# Nanobody design against bacterial NusG

Target, the transcription antitermination protein NusG: MEKSWYVVHTYSGYENKVKTNLEKRVETMGMTDKIFRILVPMEEETEVKNGQKKTAMKKVFPGYVLAEMVMTDDSWYVVRNTPGVTGFVGSTAPIKTDSAAS

Starting nanobody (VHH), 121 residues: QVQLVESGGGLVQAGGSLRLSCAASGRTSSLIAVGWFRQAPGKEREFVAVVVLSNGNADYAHSVKGRFTISRDNAKNTVYLQMNSLKPEDTAVYYCAVVDAYYTGEGYSYWGQGTQVTVSS

A model of the two together, with the target as the first chain:
Amino acid sequence: MEKSWYVVHTYSGYENKVKTNLEKRVETMGMTDKIFRILVPMEEETEVKNGQKKTAMKKVFPGYVLAEMVMTDDSWYVVRNTPGVTGFVGSTAPIKTDSAAS
Amino acid sequence: QVQLVESGGGLVQAGGSLRLSCAASGRTSSLIAVGWFRQAPGKEREFVAVVVLSNGNADYAHSVKGRFTISRDNAKNTVYLQMNSLKPEDTAVYYCAVVDAYYTGEGYSYWGQGTQVTVSS
């Protein structure tokens, strides 16, 4: 399977915890060659308060985290079993490791 | 940079349909996903739908499931939102947003200017 981006569903509010936990699990479970980047989509938002500009980061997709990964049974398992993950978006159930079905 | 242009909004009677387009231009090769959001007057922006560009997988807010369909045409760098069985509650400015993996490790999003959808009863 080629490296691709997948959308991972989480409980709302758990996005950063999932990112941190998954990054640790990638290292401890030997997945650094399968799972590469984990992103919580953010936007910069400029507010004007009391005549001052302030920039804040806000979540664009609450309840979603994106993962750049090669999908295998093992990489799927590591992501799916990360606390706070409820599943992958779409029909990405366990995938045969020799298939290009995605 | 990525530029986004929404189009396809308008006035429609309840029960009608509209198809929104989100056309992306510029550096599009690092785009991961495109989402649609909407904001009614006096309310916060809410999620509507998202599609993963690499595989076409999609998800929806429960309020639009079964009525709205998000799709993509990667050859045109365009994402569509087909809105059927429209209700007055769907009235809002609709925005598309992209997730771009290029700039930062946290993902960087760009927004379009929005397109107005008004559903009359």

Numbering is sequential along each chain, not by an antibody scheme. All structures and outcomes here reflect how a prediction model sees the interface, and none is a laboratory measurement.

The site lies mostly on NusG's strands and adjoining loops. The nanobody's CDR2 sits by target Ser4, Trp5, Val7 and Tyr64, framework aromatics cover target Val60 and Phe61, and CDR3 reaches target Arg37, Pro41 and Met42. Each variant is made from and compared with the current lead, initially the starting design.

## CDR1, CDR2 and their surroundings

Ser54Tyr in CDR2 makes predicted binding weaker. The serine hydrogen-bonds to NusG Ser4 and the Trp5 backbone, a spot that may be too tight for an aromatic ring. The variant cannot be placed reliably, so its contacts are unknown.

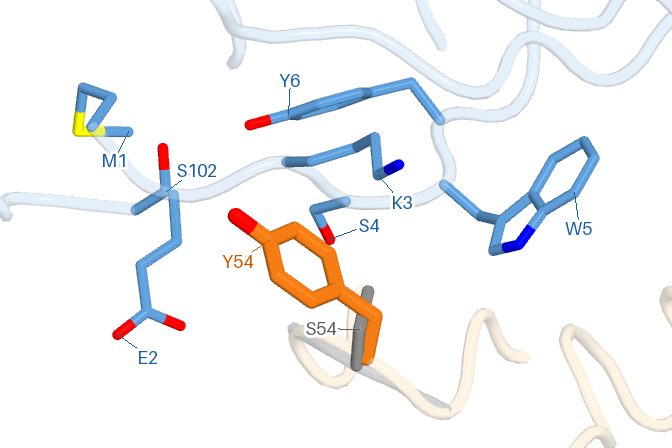
Ser54Tyr laid onto the earlier pose, with the old side chain gray, the new one orange and target residues, including Ser4 and Trp5, blue. Each close-up shows one of several predicted models, with close polar atoms joined by dashes; only those that persist from model to model count as bonds in the text.

With Leu31Asn in CDR1, computed binding goes up, and this variant becomes the current lead. Neither residue touches the target steadily, so the effect is probably indirect. Elsewhere, binder Tyr108 now rests against NusG Glu44, and binder Ser109 adds a hydrogen bond to the target's Met42 backbone.

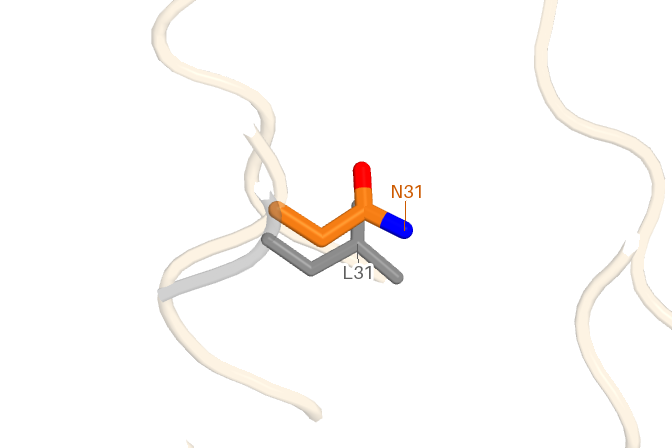
Leu31Asn, with no target residue near enough to draw.

Asn57Phe/Ser109Asp, in CDR2 and CDR3, sends computed binding far down. In the current lead, Asn57 lies against NusG Gly90 and Ser109 bonds to the target's Met42 backbone. No dependable pose emerges; ring bulk or a negative charge beside that backbone could be responsible.

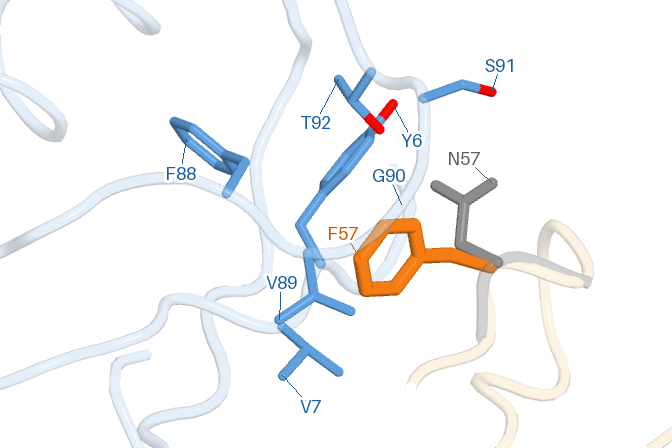
Asn57Phe overlaid on the earlier pose, near target Tyr6, Val89 and Gly90.

## Around target Phe61 and Met42

Val50Phe/Glu106Tyr gives stronger predicted binding, and both replacements are kept. In CDR2, Phe50 retains valine's contact with NusG Phe61 and also reaches Val7. In CDR3, Glu106 only grazes target Leu39 and Met57, whereas tyrosine settles against Met42 and Met57. Aromatic rings suit these nonpolar surfaces, though their contributions are not separated here.

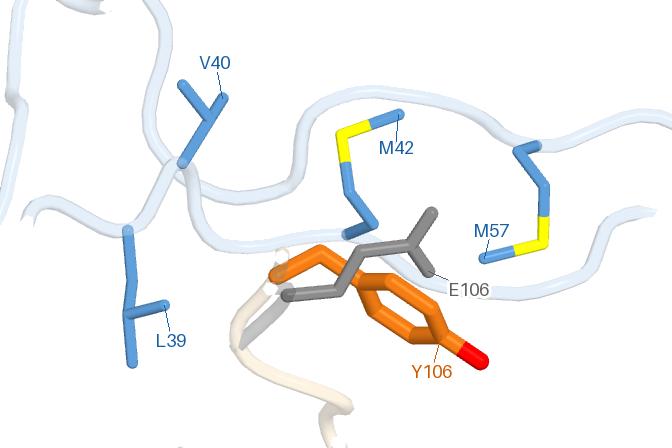
Glu106Tyr beside target Leu39, Val40, Met42 and Met57.

For Gly35Glu/Asn55Arg, in CDR1 and CDR2, predicted binding is much weaker. Gly35 brushes NusG Phe61, while Asn55 hydrogen-bonds to target Ser4 and the Trp5 backbone. Glutamate may force charge into a hydrophobic area, and arginine may be too long to bond as asparagine does, but the pose is too uncertain to tell.

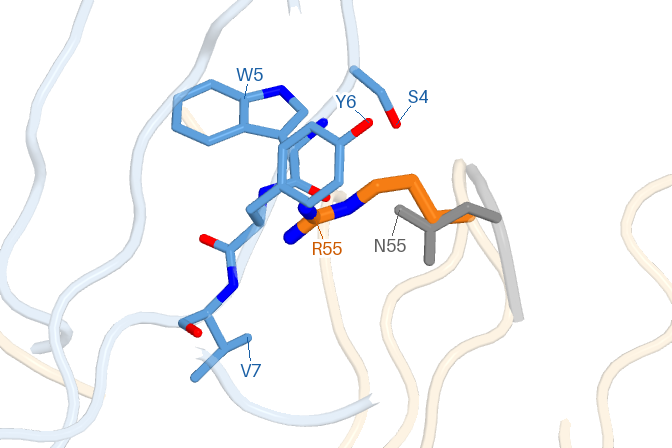
Asn55Arg superimposed on the earlier pose, by target Ser4, Trp5, Tyr6 and Val7.

Phe50Val/Ala101Pro takes computed binding down. Val50 gives up NusG Val7. In CDR3, Pro101 loses alanine's contact with target Trp5 and its backbone hydrogen bond to Arg37, plausibly because proline has no amide hydrogen and constrains the loop. A new contact between binder Ser109 and target Val60 does not make up the difference.

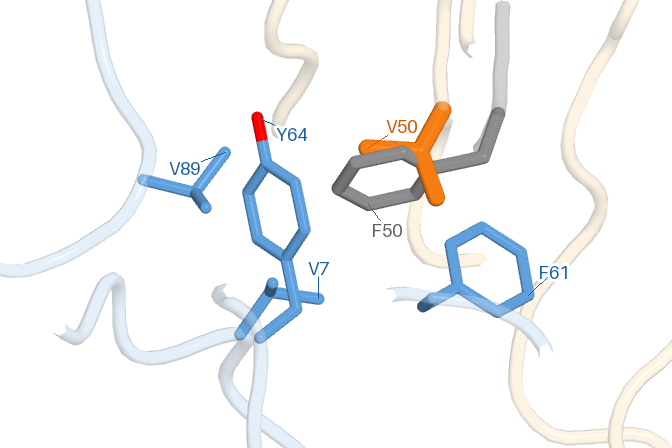
Phe50Val among target Val7, Phe61, Tyr64 and Val89.

After Asn57Ile/Ser109Ala, predicted binding is stronger, making this the current lead. Asn57 by now only skims NusG Val89, while isoleucine fits against Tyr6 and Val89. Ala109 loses the serine hydroxyl's bond but keeps the main-chain pairing with target Met42 and adds contact with Val60. Modest nonpolar side chains appear to suit these spots, even though binder Ala101 leaves target Trp5.

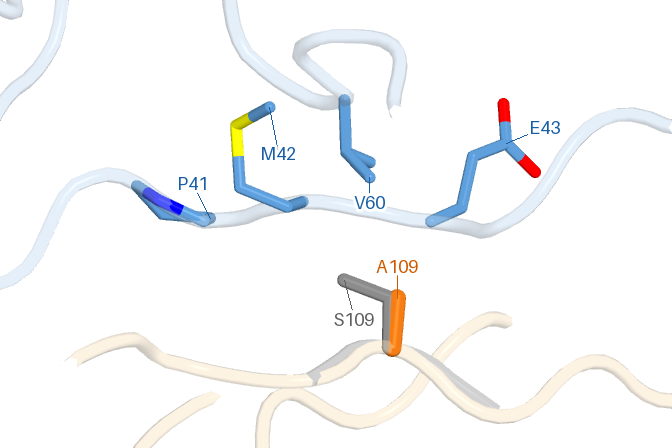
Ser109Ala next to target Pro41, Met42, Glu43 and Val60.

## The middle of CDR3

Thr104Ile leaves computed binding about level and is not kept. Neither side chain holds a target contact, so the added hydrophobic surface seems to have nothing to cover. Binder Ala101 returns to NusG Trp5 without evident benefit.

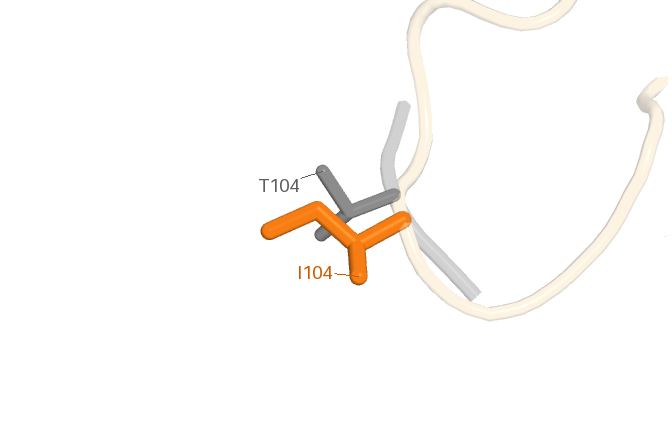
Thr104Ile, with no target residue within drawing range.

With Tyr103Arg/Thr104Ile, predicted binding is essentially unchanged. Unlike the tyrosine, which has no steady partner, Arg103 forms a salt bridge with NusG Glu44. Ile104 remains unengaged, and the current lead stands.

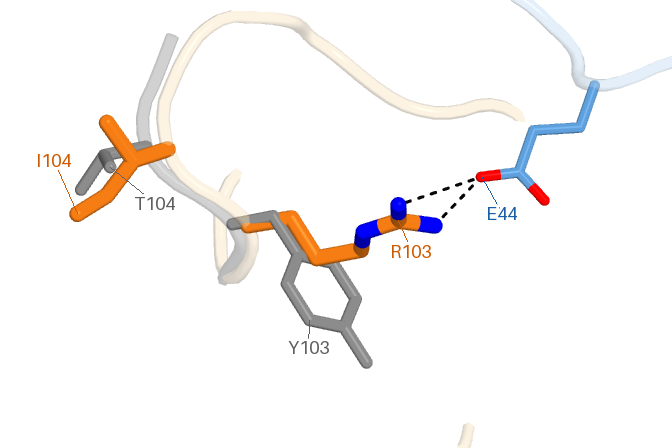
Tyr103Arg/Thr104Ile with target Glu44.

Tyr102Asp/Gly105Leu makes little difference to computed binding. Position 102 finds no lasting partner either way. Gly105 lightly touches NusG Lys19 and Leu39, and Leu105 hydrogen-bonds to that lysine through its backbone, which suggests that the new side chain goes largely unused.

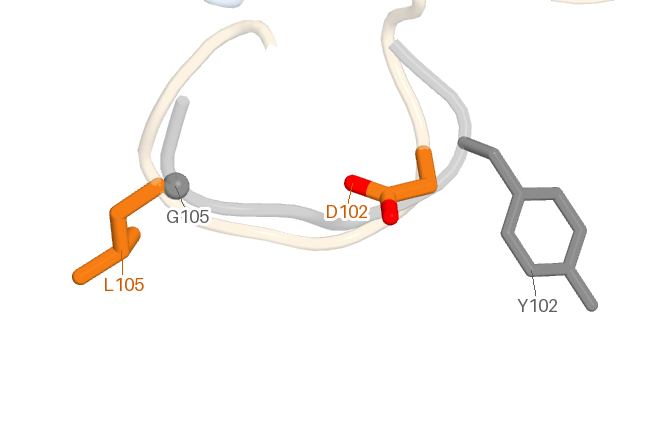
Tyr102Asp/Gly105Leu, with no target residue close enough to show.

When the replacements are Thr104Ile/Gly105Leu, predicted binding again stays about the same. Ile104 now grazes NusG Arg37 and Leu39, and Leu105, like glycine, only brushes target Lys19 and Leu39. Binder Ala101 regains target Trp5 and the binder's Tyr103 backbone bonds to target Arg37, to no net advantage.

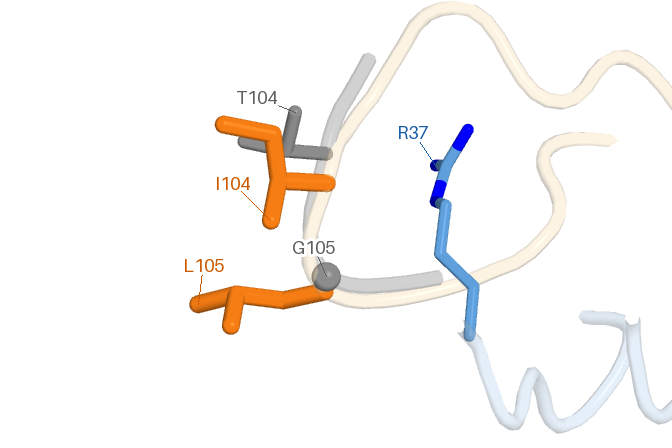
Thr104Ile/Gly105Leu near target Arg37.

Tyr103Arg alone holds computed binding roughly steady, so the current lead is retained. The salt bridge to NusG Glu44 reappears where tyrosine has no stable contact. If this pair is exposed, the cost of shedding water may cancel its attraction.

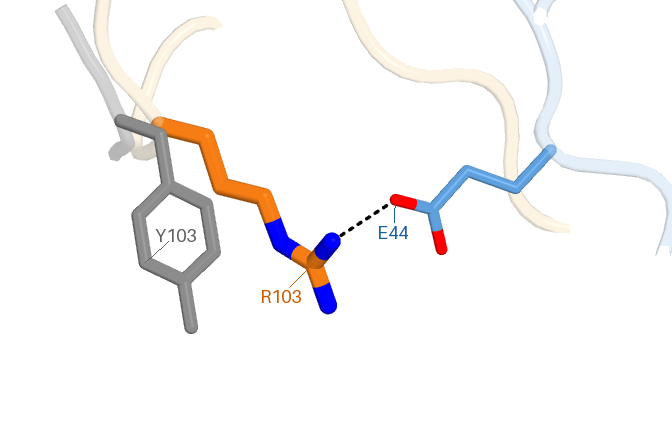
Tyr103Arg and target Glu44.

## Binder position 50, the CDR3 flanks and CDR1

Phe50Val/Tyr106Pro makes predicted binding far weaker. In the current lead, Phe50 touches NusG Val7, Phe61 and Tyr64, of which valine keeps only Phe61. Pro106 stays on target Met57 but loses Met42. Binder Ile32 and Tyr108 also part from target Leu66 and Glu44, respectively, suggesting a disturbance beyond the replaced residues.

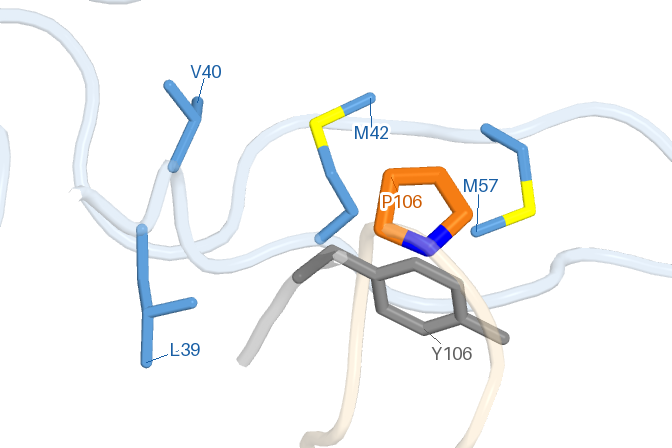
Tyr106Pro beside target Leu39, Val40, Met42 and Met57.

With Phe50Tyr/Tyr108Met, computed binding goes down. Tyr50 keeps NusG Val7 and Phe61 but trades Tyr64 for Val89, while Met108 keeps target Met57 and trades Glu44 for Glu43. These exchanges do not clearly explain the decline; a hydroxyl in nonpolar surroundings or the missing ring at 108 might.

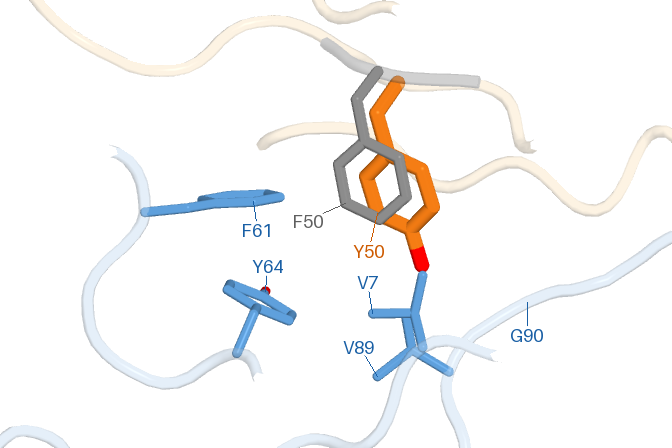
Phe50Tyr among target Val7, Phe61, Tyr64 and Val89.

Ala101Pro/Ala109Leu yields weaker predicted binding. Pro101 leans on NusG Arg37 and Leu109 on target Pro41 and Val60, but the alanines' backbone hydrogen bonds to Arg37 and Met42 disappear. The nanobody seems to shift: its Val99 leaves target Pro41 and Phe61, its Ile32 leaves target Leu66, and its Val51 and Gly56 meet target Ala93. Binder Arg19 also approaches the like charge of target Lys96.

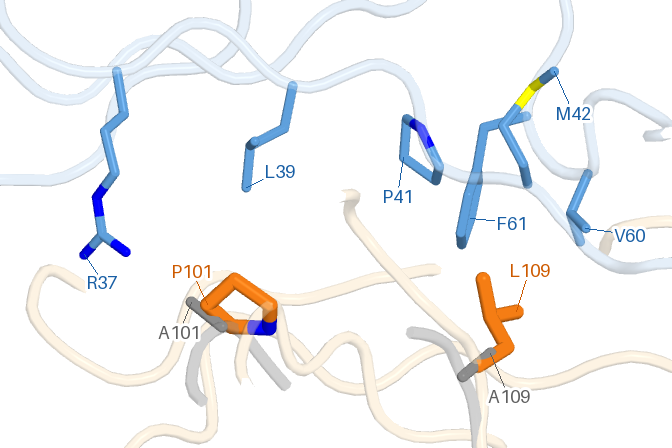
Ala101Pro/Ala109Leu with the old binder laid onto the new pose, near target Arg37, Pro41, Met42 and Val60.

For Phe50Val/Ala58Thr, both in CDR2, computed binding is about unchanged, and the variant is not adopted. Val50 again keeps only NusG Phe61, and either residue at 58 merely skims target Val89. Unless threonine compensates in some unseen way, the ring at 50 is dispensable, which points toward the prolines in the earlier Phe50Val variants.

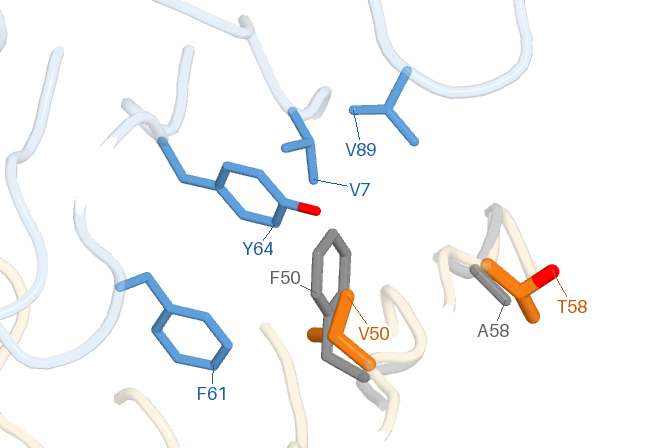
Phe50Val/Ala58Thr with target Val7, Phe61, Tyr64 and Val89.

Gly107Phe/Tyr108Arg brings computed binding down. Phe107 touches NusG Pro41 but loses glycine's main-chain bond to Met42, and Arg108 holds neither of tyrosine's partners, target Glu44 and Met57. Binder Tyr106 also slips off target Met42. These losses apparently outweigh any relief from separating binder Arg45 and target Lys58, both positively charged.

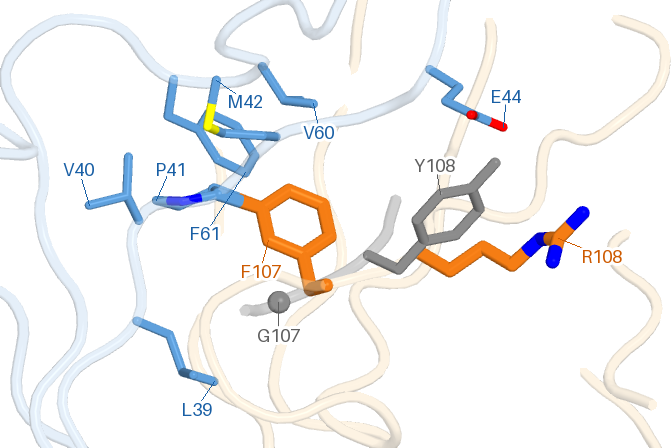
Gly107Phe/Tyr108Arg near target Pro41, Met42 and Glu44.

With Ile32Asp/Phe50Leu, predicted binding is much weaker. In CDR1, Ile32 lies against NusG Trp5 and Leu66; aspartate keeps the Trp5 contact and adds a hydrogen bond there, but loses Leu66. Leu50 retains target Phe61 and Tyr64 without Val7. Since valine can be tolerated at 50, charge in a hydrophobic spot at 32 is the likelier cause, though it is not tested alone.

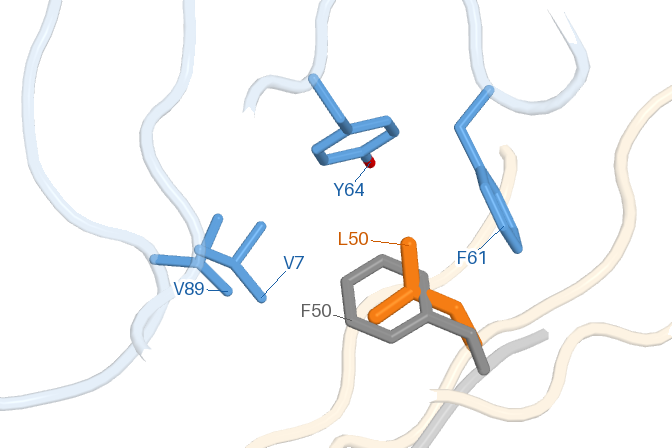
Phe50Leu among target Val7, Phe61, Tyr64 and Val89.

## The whole interface

The best design carries Leu31Asn/Val50Phe/Asn57Ile/Glu106Tyr/Ser109Ala. Its predicted binding is far stronger than the starting design's, and its interface is modelled with confidence.

Final sequence: QVQLVESGGGLVQAGGSLRLSCAASGRTSSNIAVGWFRQAPGKEREFVAFVVLSNGIADYAHSVKGRFTISRDNAKNTVYLQMNSLKPEDTAVYYCAVVDAYYTGYGYAYWGQGTQVTVSS

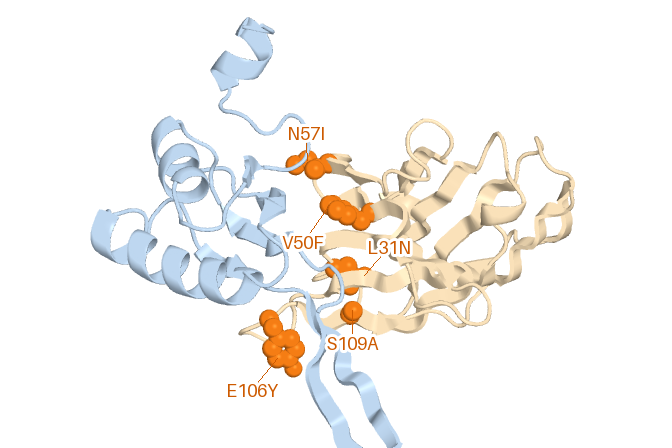
The final complex, with NusG pale blue, the nanobody pale orange and side chains that differ from the start as orange spheres.

The predictions favor a hydrophobic center, with binder Phe37, Phe47, Val99 and Trp111 covering the NusG Val60–Phe61 patch. Around it, they favor nonpolar binder residues: isoleucine at 32 against target Trp5 and Leu66, isoleucine at 57 against target Tyr6 and Val89, and phenylalanine or possibly valine at 50. Small polar residues at binder 54 and 55 suit target Ser4 and the Trp5 backbone, and asparagine is preferred to leucine at binder 31.

Along target Met42, the favored binder segment is Tyr106, Gly107, Tyr108 and Ala109: the rings supply surface contact while the small residues pair with the target backbone. Replacements at binder 102–105 offer little, even with a new salt bridge.

The predictions argue against tyrosine at binder 54. Judging only from paired replacements, they also disfavor proline at 101 or 106, bulk at 107 or 109, and charge at 32, 35, 55, 108 or 109.